The target, a response regulatory domain-containing protein: MKHILIVDDDILMGKSLRRLLEHEGYRVSTAASGSEALAVLHETAADLVITDIFMPGQDGIGAIMDICRDFPKMKIIAMSGGGRLKNIDYLELARNVGAHRTFQKPFTNKELLASIQELLR

The starting binder, a nanobody of 113 residues: QVQLQESGGGLVQPGGSLRLSCAASGTIANILLMGWYRQAPGKERELVASILRNGKRFYAESVEGRFTISRDNVKNTLYLQMNSLKPEDTAMYYCRDFDRSSWGQGTQVTVSS

Modelled complex:
Amino acid sequence: MKHILIVDDDILMGKSLRRLLEHEGYRVSTAASGSEALAVLHETAADLVITDIFMPGQDGIGAIMDICRDFPKMKIIAMSGGGRLKNIDYLELARNVGAHRTFQKPFTNKELLASIQELLR
Amino acid sequence: QVQLQESGGGLVQPGGSLRLSCAASGTIANILLMGWYRQAPGKERELVASILRNGKRFYAESVEGRFTISRDNVKNTLYLQMNSLKPEDTAMYYCRDFDRSSWGQGTQVTVSS
């Protein structure tokens, strides 16, 4: 059973995504911050991390780099939080520092699931 | 771990310019990502600008066109050129080495009319 870690401080989004992924047969863990994510990863193996890179008060880019440093084979999907900034620039930065796929909200469940299946193949 | 020391902050009138420097105690040539954050009183720390080892630069929308980040791998120094400063740019500015998760102690920039 593949294990996915979701990093998102939006409780409603996190619950919705957990429900989707559990229905698809994945084991799911959640973290509300990059530091919680690292703590989870050091205690429990995960096959994929899905993280929001624009979480107020947090360093999503730094979190991606920390995960890549500690877990160099980790697959990472980065999502934009949908802020007023040019989210494409942050998504490009995420790709340059280690994200394997990037999504700007809004995106469909089908698009996300296809990317997960491709990365976990 | 690399130590980082910021300098170049100060008091400036709106429309003015400052150049911040961040001296690293060791080589930065192989560092993938360095950047500048700022924190205004009562607000959370925010990423202002960053620069990859290959020279590609990223800016917050609020400073794009006014600020320029650069790095000097010979002097092991990161720079932030800040032009057309506004009161909302008032903050403590911090240098960060993302690879090593290192922060400087900060340099204060105050823009007041």

The site spans two helical stretches of the target, one carrying Ile61, Gly62, Met65 and Asp66, the other Tyr90, Glu92, Leu93, Asn96 and Val97. Loops beside them supply Asp59, Asn87, Ile88 and Asp89. The nanobody, numbered sequentially and not by an antibody scheme, meets this mixed nonpolar and acidic surface with all three CDR loops and some framework. Every structure and effect described here comes from a prediction model, not a measurement, and real binding may differ.

We begin with two substitutions in the binder, Leu32→Phe in CDR1 and Phe58→Tyr in CDR2. Leu32 rests on the target's Met65 and Val97, while Phe58 lies against its Asp89, Glu92 and Leu93. Following these substitutions, predicted binding is reduced relative to the start. The model cannot place the variant reliably, so there are no new contacts to read. Both side chains grow, and either might crowd the interface, but their effects cannot be separated.

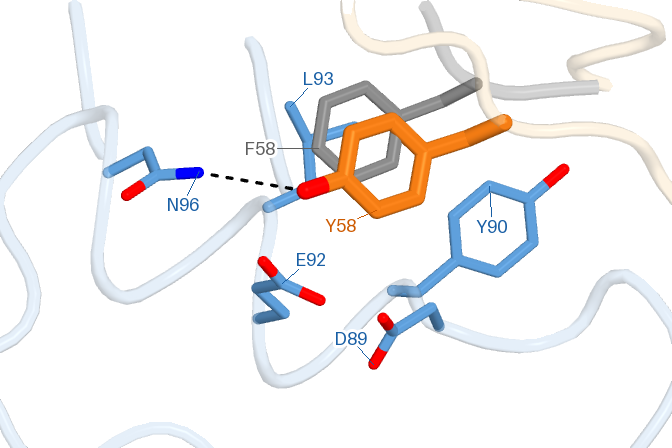
Phe58→Tyr near the target's Asp89, Glu92 and Leu93, with the old side chain gray, the new one orange and target residues blue. These views use one predicted model apiece and draw its polar contacts as dashes; some don't hold up in repeat predictions, and the text doesn't count them.

The next step, again from the starting design, pairs Leu32→Arg with Ser50→Lys in CDR2. Leu32 covers the target's Met65 and Val97, and Ser50 only grazes its Leu93. Under this pair, predicted binding is much worse, and no dependable binding mode emerges. Each substitution brings a long, charged side chain toward nonpolar surface, where shedding water is costly. Either or both could be responsible.

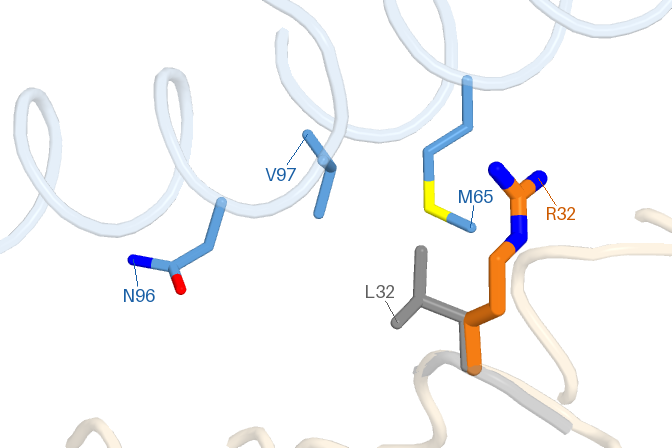
Leu32→Arg, laid onto the earlier pose, with the target's Met65, Asn96 and Val97.

Now take Phe58→Asp, which replaces the binder ring lying across the target's Asp89, Glu92 and Leu93. The binder bearing it is expected to stick far less well than the starting design, and its placement is uncertain. Aspartate offers little surface to Leu93 and brings a negative charge toward two acidic residues, so lost packing and repulsion probably both contribute.

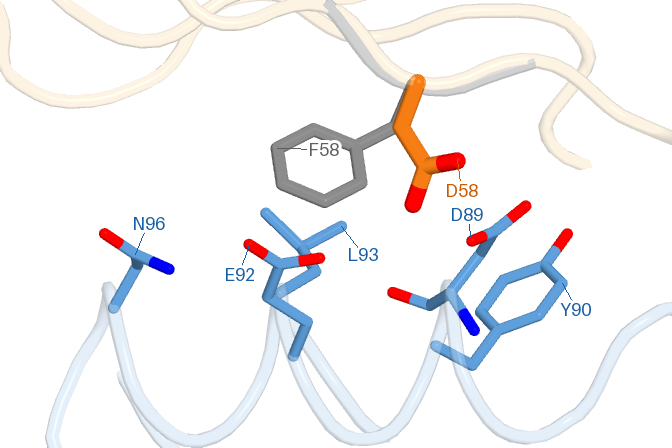
Phe58→Asp, laid onto the earlier pose, with the target's Asp89, Glu92 and Leu93.

Lys56, in the binder's CDR2, forms a salt bridge with the target's Glu92. Following Lys56→Arg, predicted binding is reduced, and the model settles on no clear arrangement. The positive charge is retained, so charge alone cannot explain this. Arginine's broad, flat guanidinium group may fit less well than lysine's compact amine.

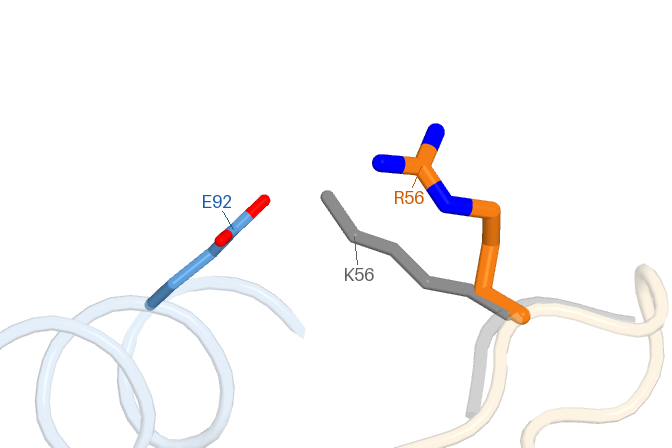
Lys56→Arg, laid onto the earlier pose, with the target's Glu92.

With Phe58→Ile, a branched aliphatic side chain replaces the ring against the target's Asp89, Glu92 and Leu93. Under this substitution, predicted binding is better, and the variant becomes the best design so far. Ile58 keeps the contacts with Glu92 and Leu93 but trades Asp89 for the target's Ile88. Elsewhere, the binder's Asp99 comes to touch Met65. The likely lesson is that position 58 benefits from a compact nonpolar side chain able to nestle against both Ile88 and Leu93.

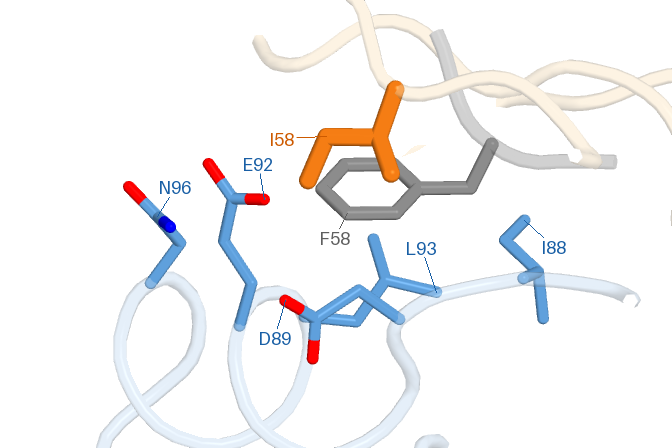
Phe58→Ile among the target's Ile88, Asp89, Glu92 and Leu93.

With Ile58 carried forward, we turn to Arg96→Trp in CDR3. The binder's Arg96 lies against the target's Asp59 and forms a salt bridge with it. The binder bearing tryptophan is predicted to stick much more weakly than the best design so far, and it cannot be docked with confidence. A neutral, rigid indole cannot make that ion pair, which probably leaves Asp59 without a suitable partner.

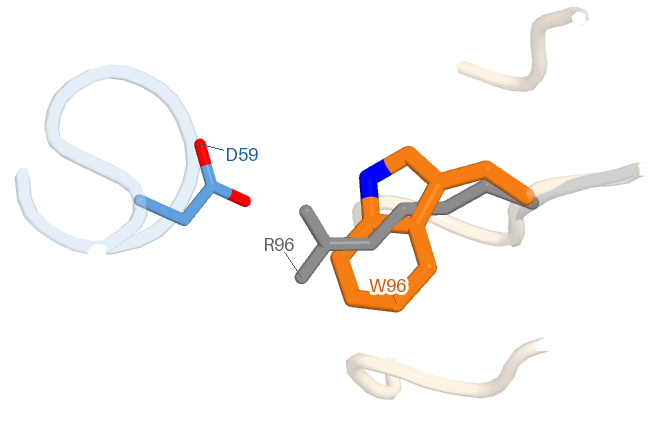
Arg96→Trp, laid onto the earlier pose, with the target's Asp59.

Leu33, in the binder's CDR1, links the two target helices by touching Met65 on one and Leu93 on the other. Following Leu33→Arg, predicted binding is sharply reduced, with no trustworthy geometry to inspect. The site as a whole has several acids, but these particular neighbours are nonpolar, and a long, charged side chain is probably hard to accommodate between them.

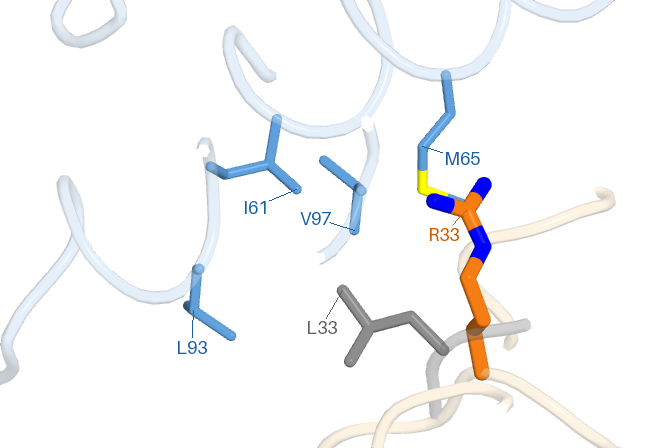
Leu33→Arg, laid onto the earlier pose, with the target's Ile61, Met65 and Leu93.

The next substitution is Lys56→His. In the best design so far, Lys56 leans on the target's Glu92 and Asn96 as well as pairing with the charge of Glu92. Under histidine, predicted binding is much worse, and the complex is poorly defined. Histidine is shorter and mostly uncharged at neutral pH, so it likely lacks both the reach and the charge for the salt bridge.

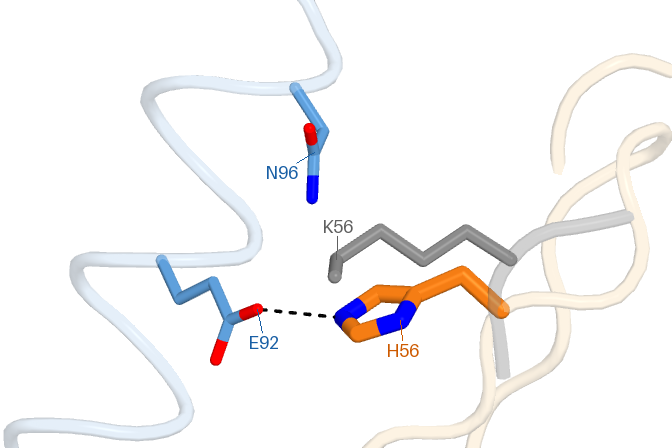
Lys56→His beside the target's Glu92 and Asn96.

Lys56→Gln puts a flexible, neutral amide in place of the same lysine, with its bridge to Glu92 and contact with Asn96. The binder bearing it is expected to hold the target far less well than the best design so far, and its position is again unresolved. Glutamine can donate hydrogen bonds, but these are apparently no substitute for an ion pair here.

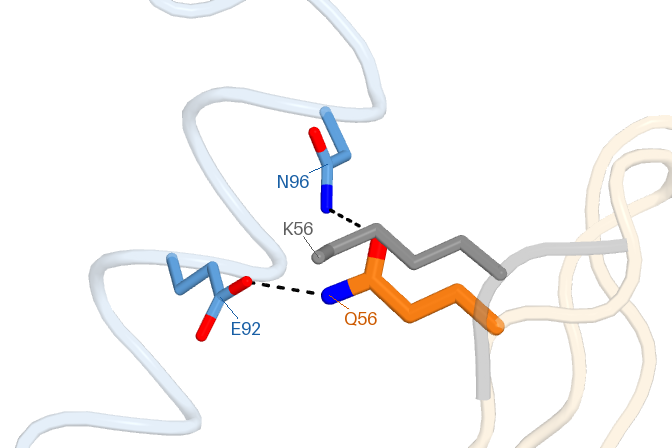
Lys56→Gln beside the target's Glu92 and Asn96.

Back in CDR1, Leu32→Trp enlarges the binder side chain that rests on the target's Met65 and Val97. Following this substitution, predicted binding is greatly reduced, and the model finds no convincing fit. Tryptophan is largely nonpolar, so size and shape are the likelier problem. The earlier variants with phenylalanine and arginine here agree with limited room, although each carried a second substitution.

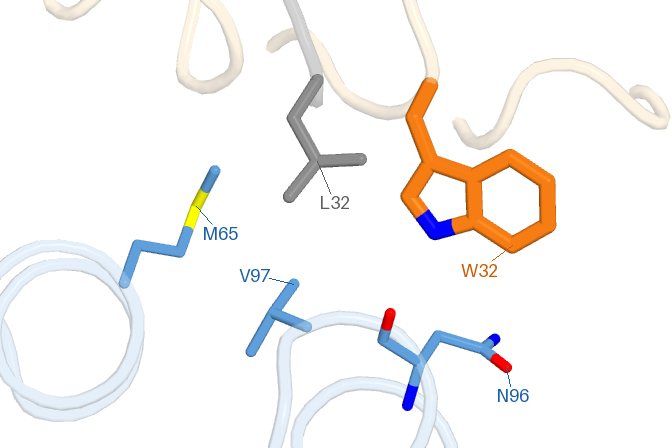
Leu32→Trp near the target's Met65, Asn96 and Val97.

Leu33→Met exchanges one nonpolar side chain for another where the binder meets the target's Met65 and Leu93. Under this substitution, predicted binding is much worse, and no reliable complex is obtained. The known contacts do not explain so large an effect. Possibly leucine's branched shape fills the space in a way that the longer, more flexible methionine cannot.

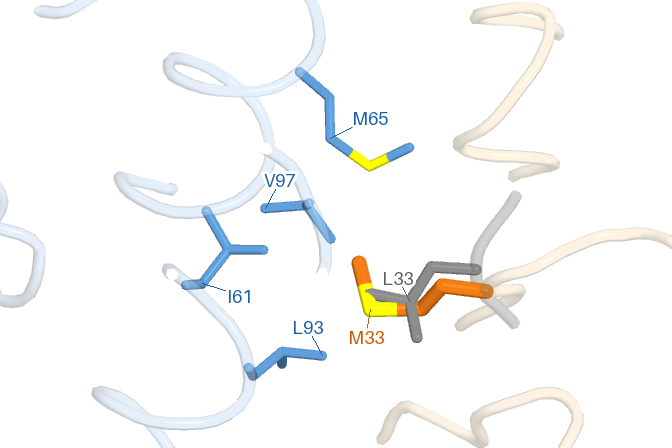
Leu33→Met near the target's Ile61, Met65 and Leu93.

In the binder's CDR3, Phe98 spreads over the target's Asp59, Ile61 and Met65. The binder bearing Phe98→Ile is predicted to stick much less well than the best design so far, and its orientation is left in doubt. Isoleucine is smaller and branches near the backbone, so it probably cannot cover the surface that the ring does. Note that the same exchange helped at position 58: the value of a substitution depends on its surroundings.

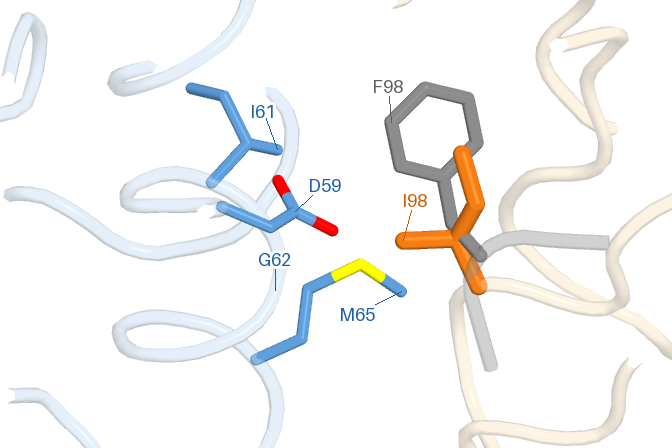
Phe98→Ile near the target's Asp59, Ile61, Gly62 and Met65.

Ser50→Lys now comes on its own, replacing the binder's small serine at the edge of the target's Leu93. Following it, predicted binding is strongly reduced, with no well-defined pose. In the Ile58 design, then, this substitution is damaging without any change at position 32. A long, charged side chain is likely a poor match for the nonpolar surface nearby.

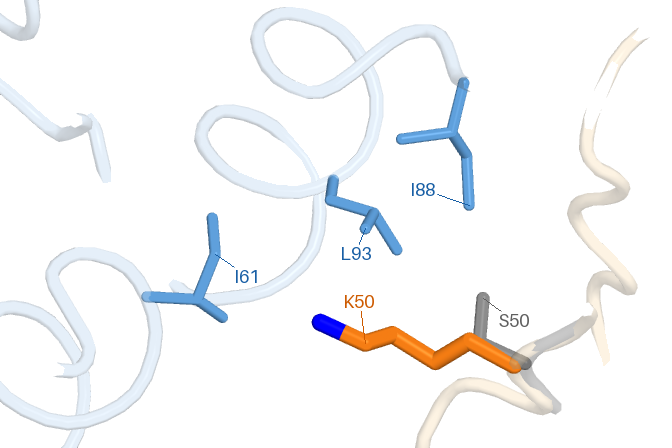
Ser50→Lys, laid onto the earlier pose, with the target's Ile61, Ile88 and Leu93.

Ser50→Pro gives the same position, which only brushes Leu93, a small, rigid ring. Under this substitution, predicted binding is better, and the variant with Pro50 and Ile58 becomes the best design so far. Pro50 sits against both Ile88 and Leu93 of the target, while the contact between the binder's Asp99 and Met65 disappears. Proline probably supplies nonpolar surface where serine offered little, without lysine's length or charge.

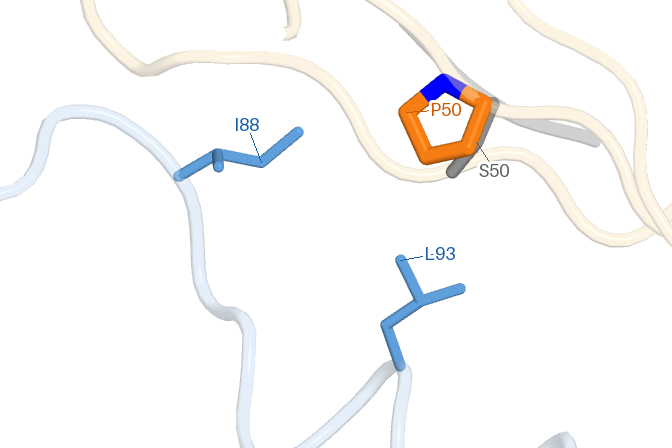
Ser50→Pro with the target's Ile88 and Leu93.

On this background, Lys56→Glu reverses the charge of the binder residue that bridges to the target's Glu92 and touches its Asn96. The binder bearing it is expected to stick far more weakly than the best design so far, and the model cannot locate it with any certainty. An attraction to Glu92 presumably becomes a repulsion. Taken together, the substitutions at position 56 suggest that both positive charge and lysine's shape matter.

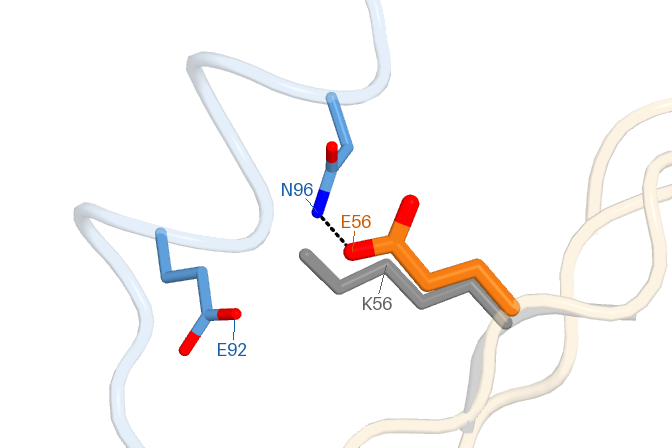
Lys56→Glu beside the target's Glu92 and Asn96.

Leu33→Glu places an acid where the binder's leucine contacts the target's Met65 and Leu93. Following this substitution, predicted binding is reduced. The binder adopts a different pose, in which Glu33 touches the target's Asn96 and hydrogen-bonds to it. The carboxylate finds a polar partner, but this apparently does not repay the loss of leucine's fit between the helices. A new hydrogen bond need not mean a better interface.

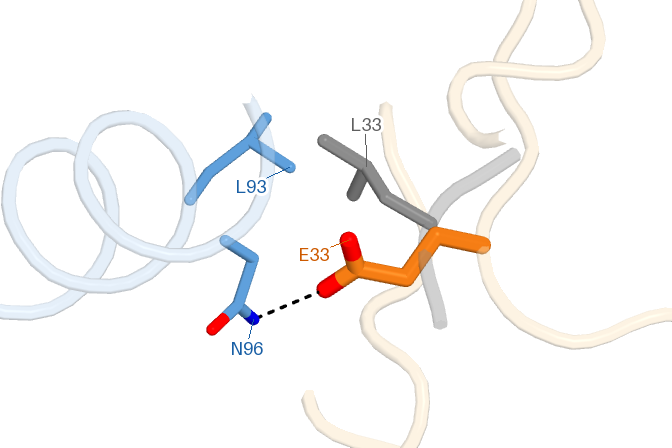
Leu33→Glu, with the old binder laid onto the new pose, near the target's Leu93 and Asn96.

Consider Phe98→Leu, where the binder's ring currently covers the target's Ile61 and Met65. Under this substitution, predicted binding is worse. The pose changes, and Leu98 touches Met65 but not Ile61. As with isoleucine, the smaller aliphatic side chain seems unable to stand in for the broad aromatic face.

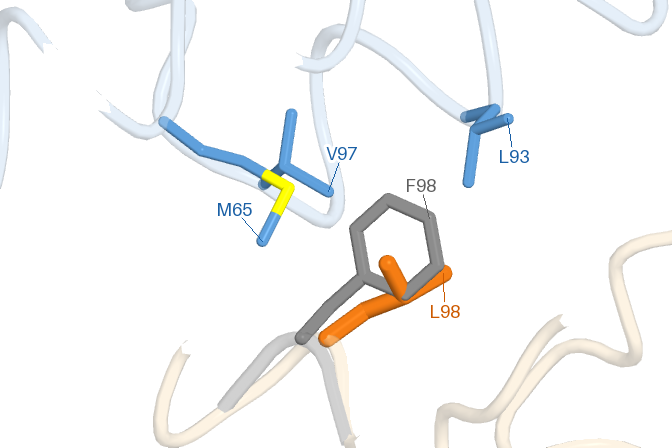
Phe98→Leu, with the old binder laid onto the new pose, near the target's Met65, Leu93 and Val97.

The binder's Tyr59, in CDR2, makes only glancing contact with the target's Ile88. The binder bearing Tyr59→Asp is predicted to stick less well than the best design so far. The new aspartate just skims the target's Asn87, and the effects spread to its neighbours in the binder. Ile58 loses Ile88 and gains Asp89, Lys56 loses Asn96, and Ala60 loses Asn87. Tyrosine may therefore help hold this stretch in position while contributing little contact itself.

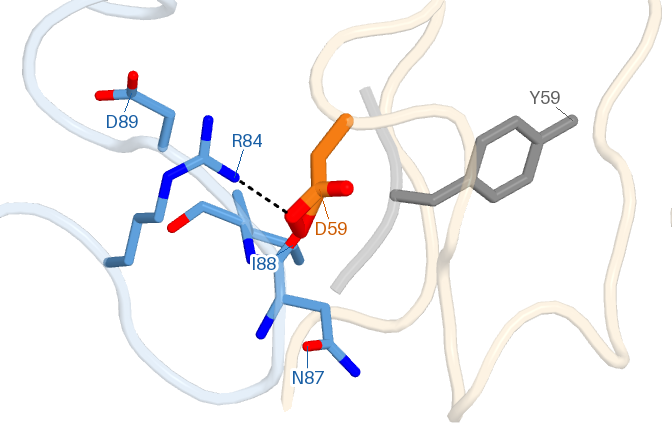
Tyr59→Asp near the target's Arg84, Asn87, Ile88 and Asp89.

Next, Ile58→Leu is combined with Ser101→His in CDR3. Ile58 lies against the target's Ile88, Glu92 and Leu93. Ser101, which hydrogen-bonded to the target's Asp66 at the start, has no consistent contact in the best design so far. Following these substitutions, predicted binding is enhanced, and both are kept. Leu58 has the same partners as isoleucine, while His101 rests on the target's Gly62 and hydrogen-bonds to Asp66. Histidine's greater reach is a plausible source of the gain, but leucine may also fit better, and neither is tested alone.

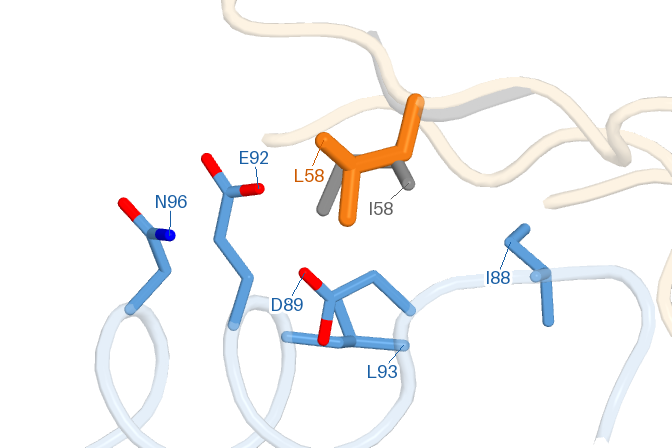
Ile58→Leu among the target's Ile88, Glu92 and Leu93.

This variant is the best design overall. It differs from the start by Ser50→Pro, Phe58→Leu and Ser101→His, its predicted binding is far better, and its interface is modelled with confidence.

The final sequence: QVQLQESGGGLVQPGGSLRLSCAASGTIANILLMGWYRQAPGKERELVAPILRNGKRLYAESVEGRFTISRDNVKNTLYLQMNSLKPEDTAMYYCRDFDRHSWGQGTQVTVSS

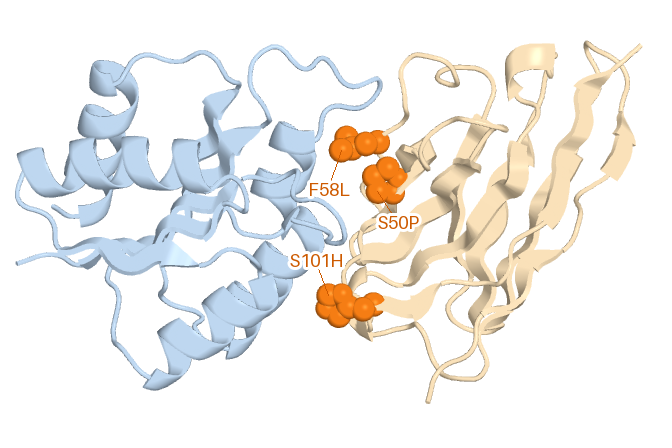
The whole final complex, with the target pale blue, the binder pale orange and the side chains that differ from the start as orange spheres.

What does this target want from a binder? The predictions favor closely fitted nonpolar side chains over its Ile61, Met65, Ile88 and Leu93. On the binder, that means leucines at 32 and 33 against Met65, with Leu33 also reaching Leu93, and the ring of Phe98 across Ile61 and Met65. Against Ile88 and Leu93, they favor proline at 50 and a branched aliphatic residue, isoleucine or leucine, at 58.

Around this core, the predictions favor specific partners for the target's acids: Lys56 for Glu92 and Arg96 for Asp59. His101 for Asp66 belongs to the best design too, though its separate contribution is unknown. The model also has the binder's Leu52 on Asn96, Leu47 on Ile88 and Tyr90, and Ala60 and Glu61 on Asn87, but none of these positions is varied.

The predictions disfavor charged residues at 33 and 50, acids at 56, 58 and 59, a bulky ring at 32 or 96, and smaller aliphatic replacements for Phe98. Even the conservative Leu33→Met and Lys56→Arg are predicted to weaken binding, so shape appears to matter here alongside chemical class.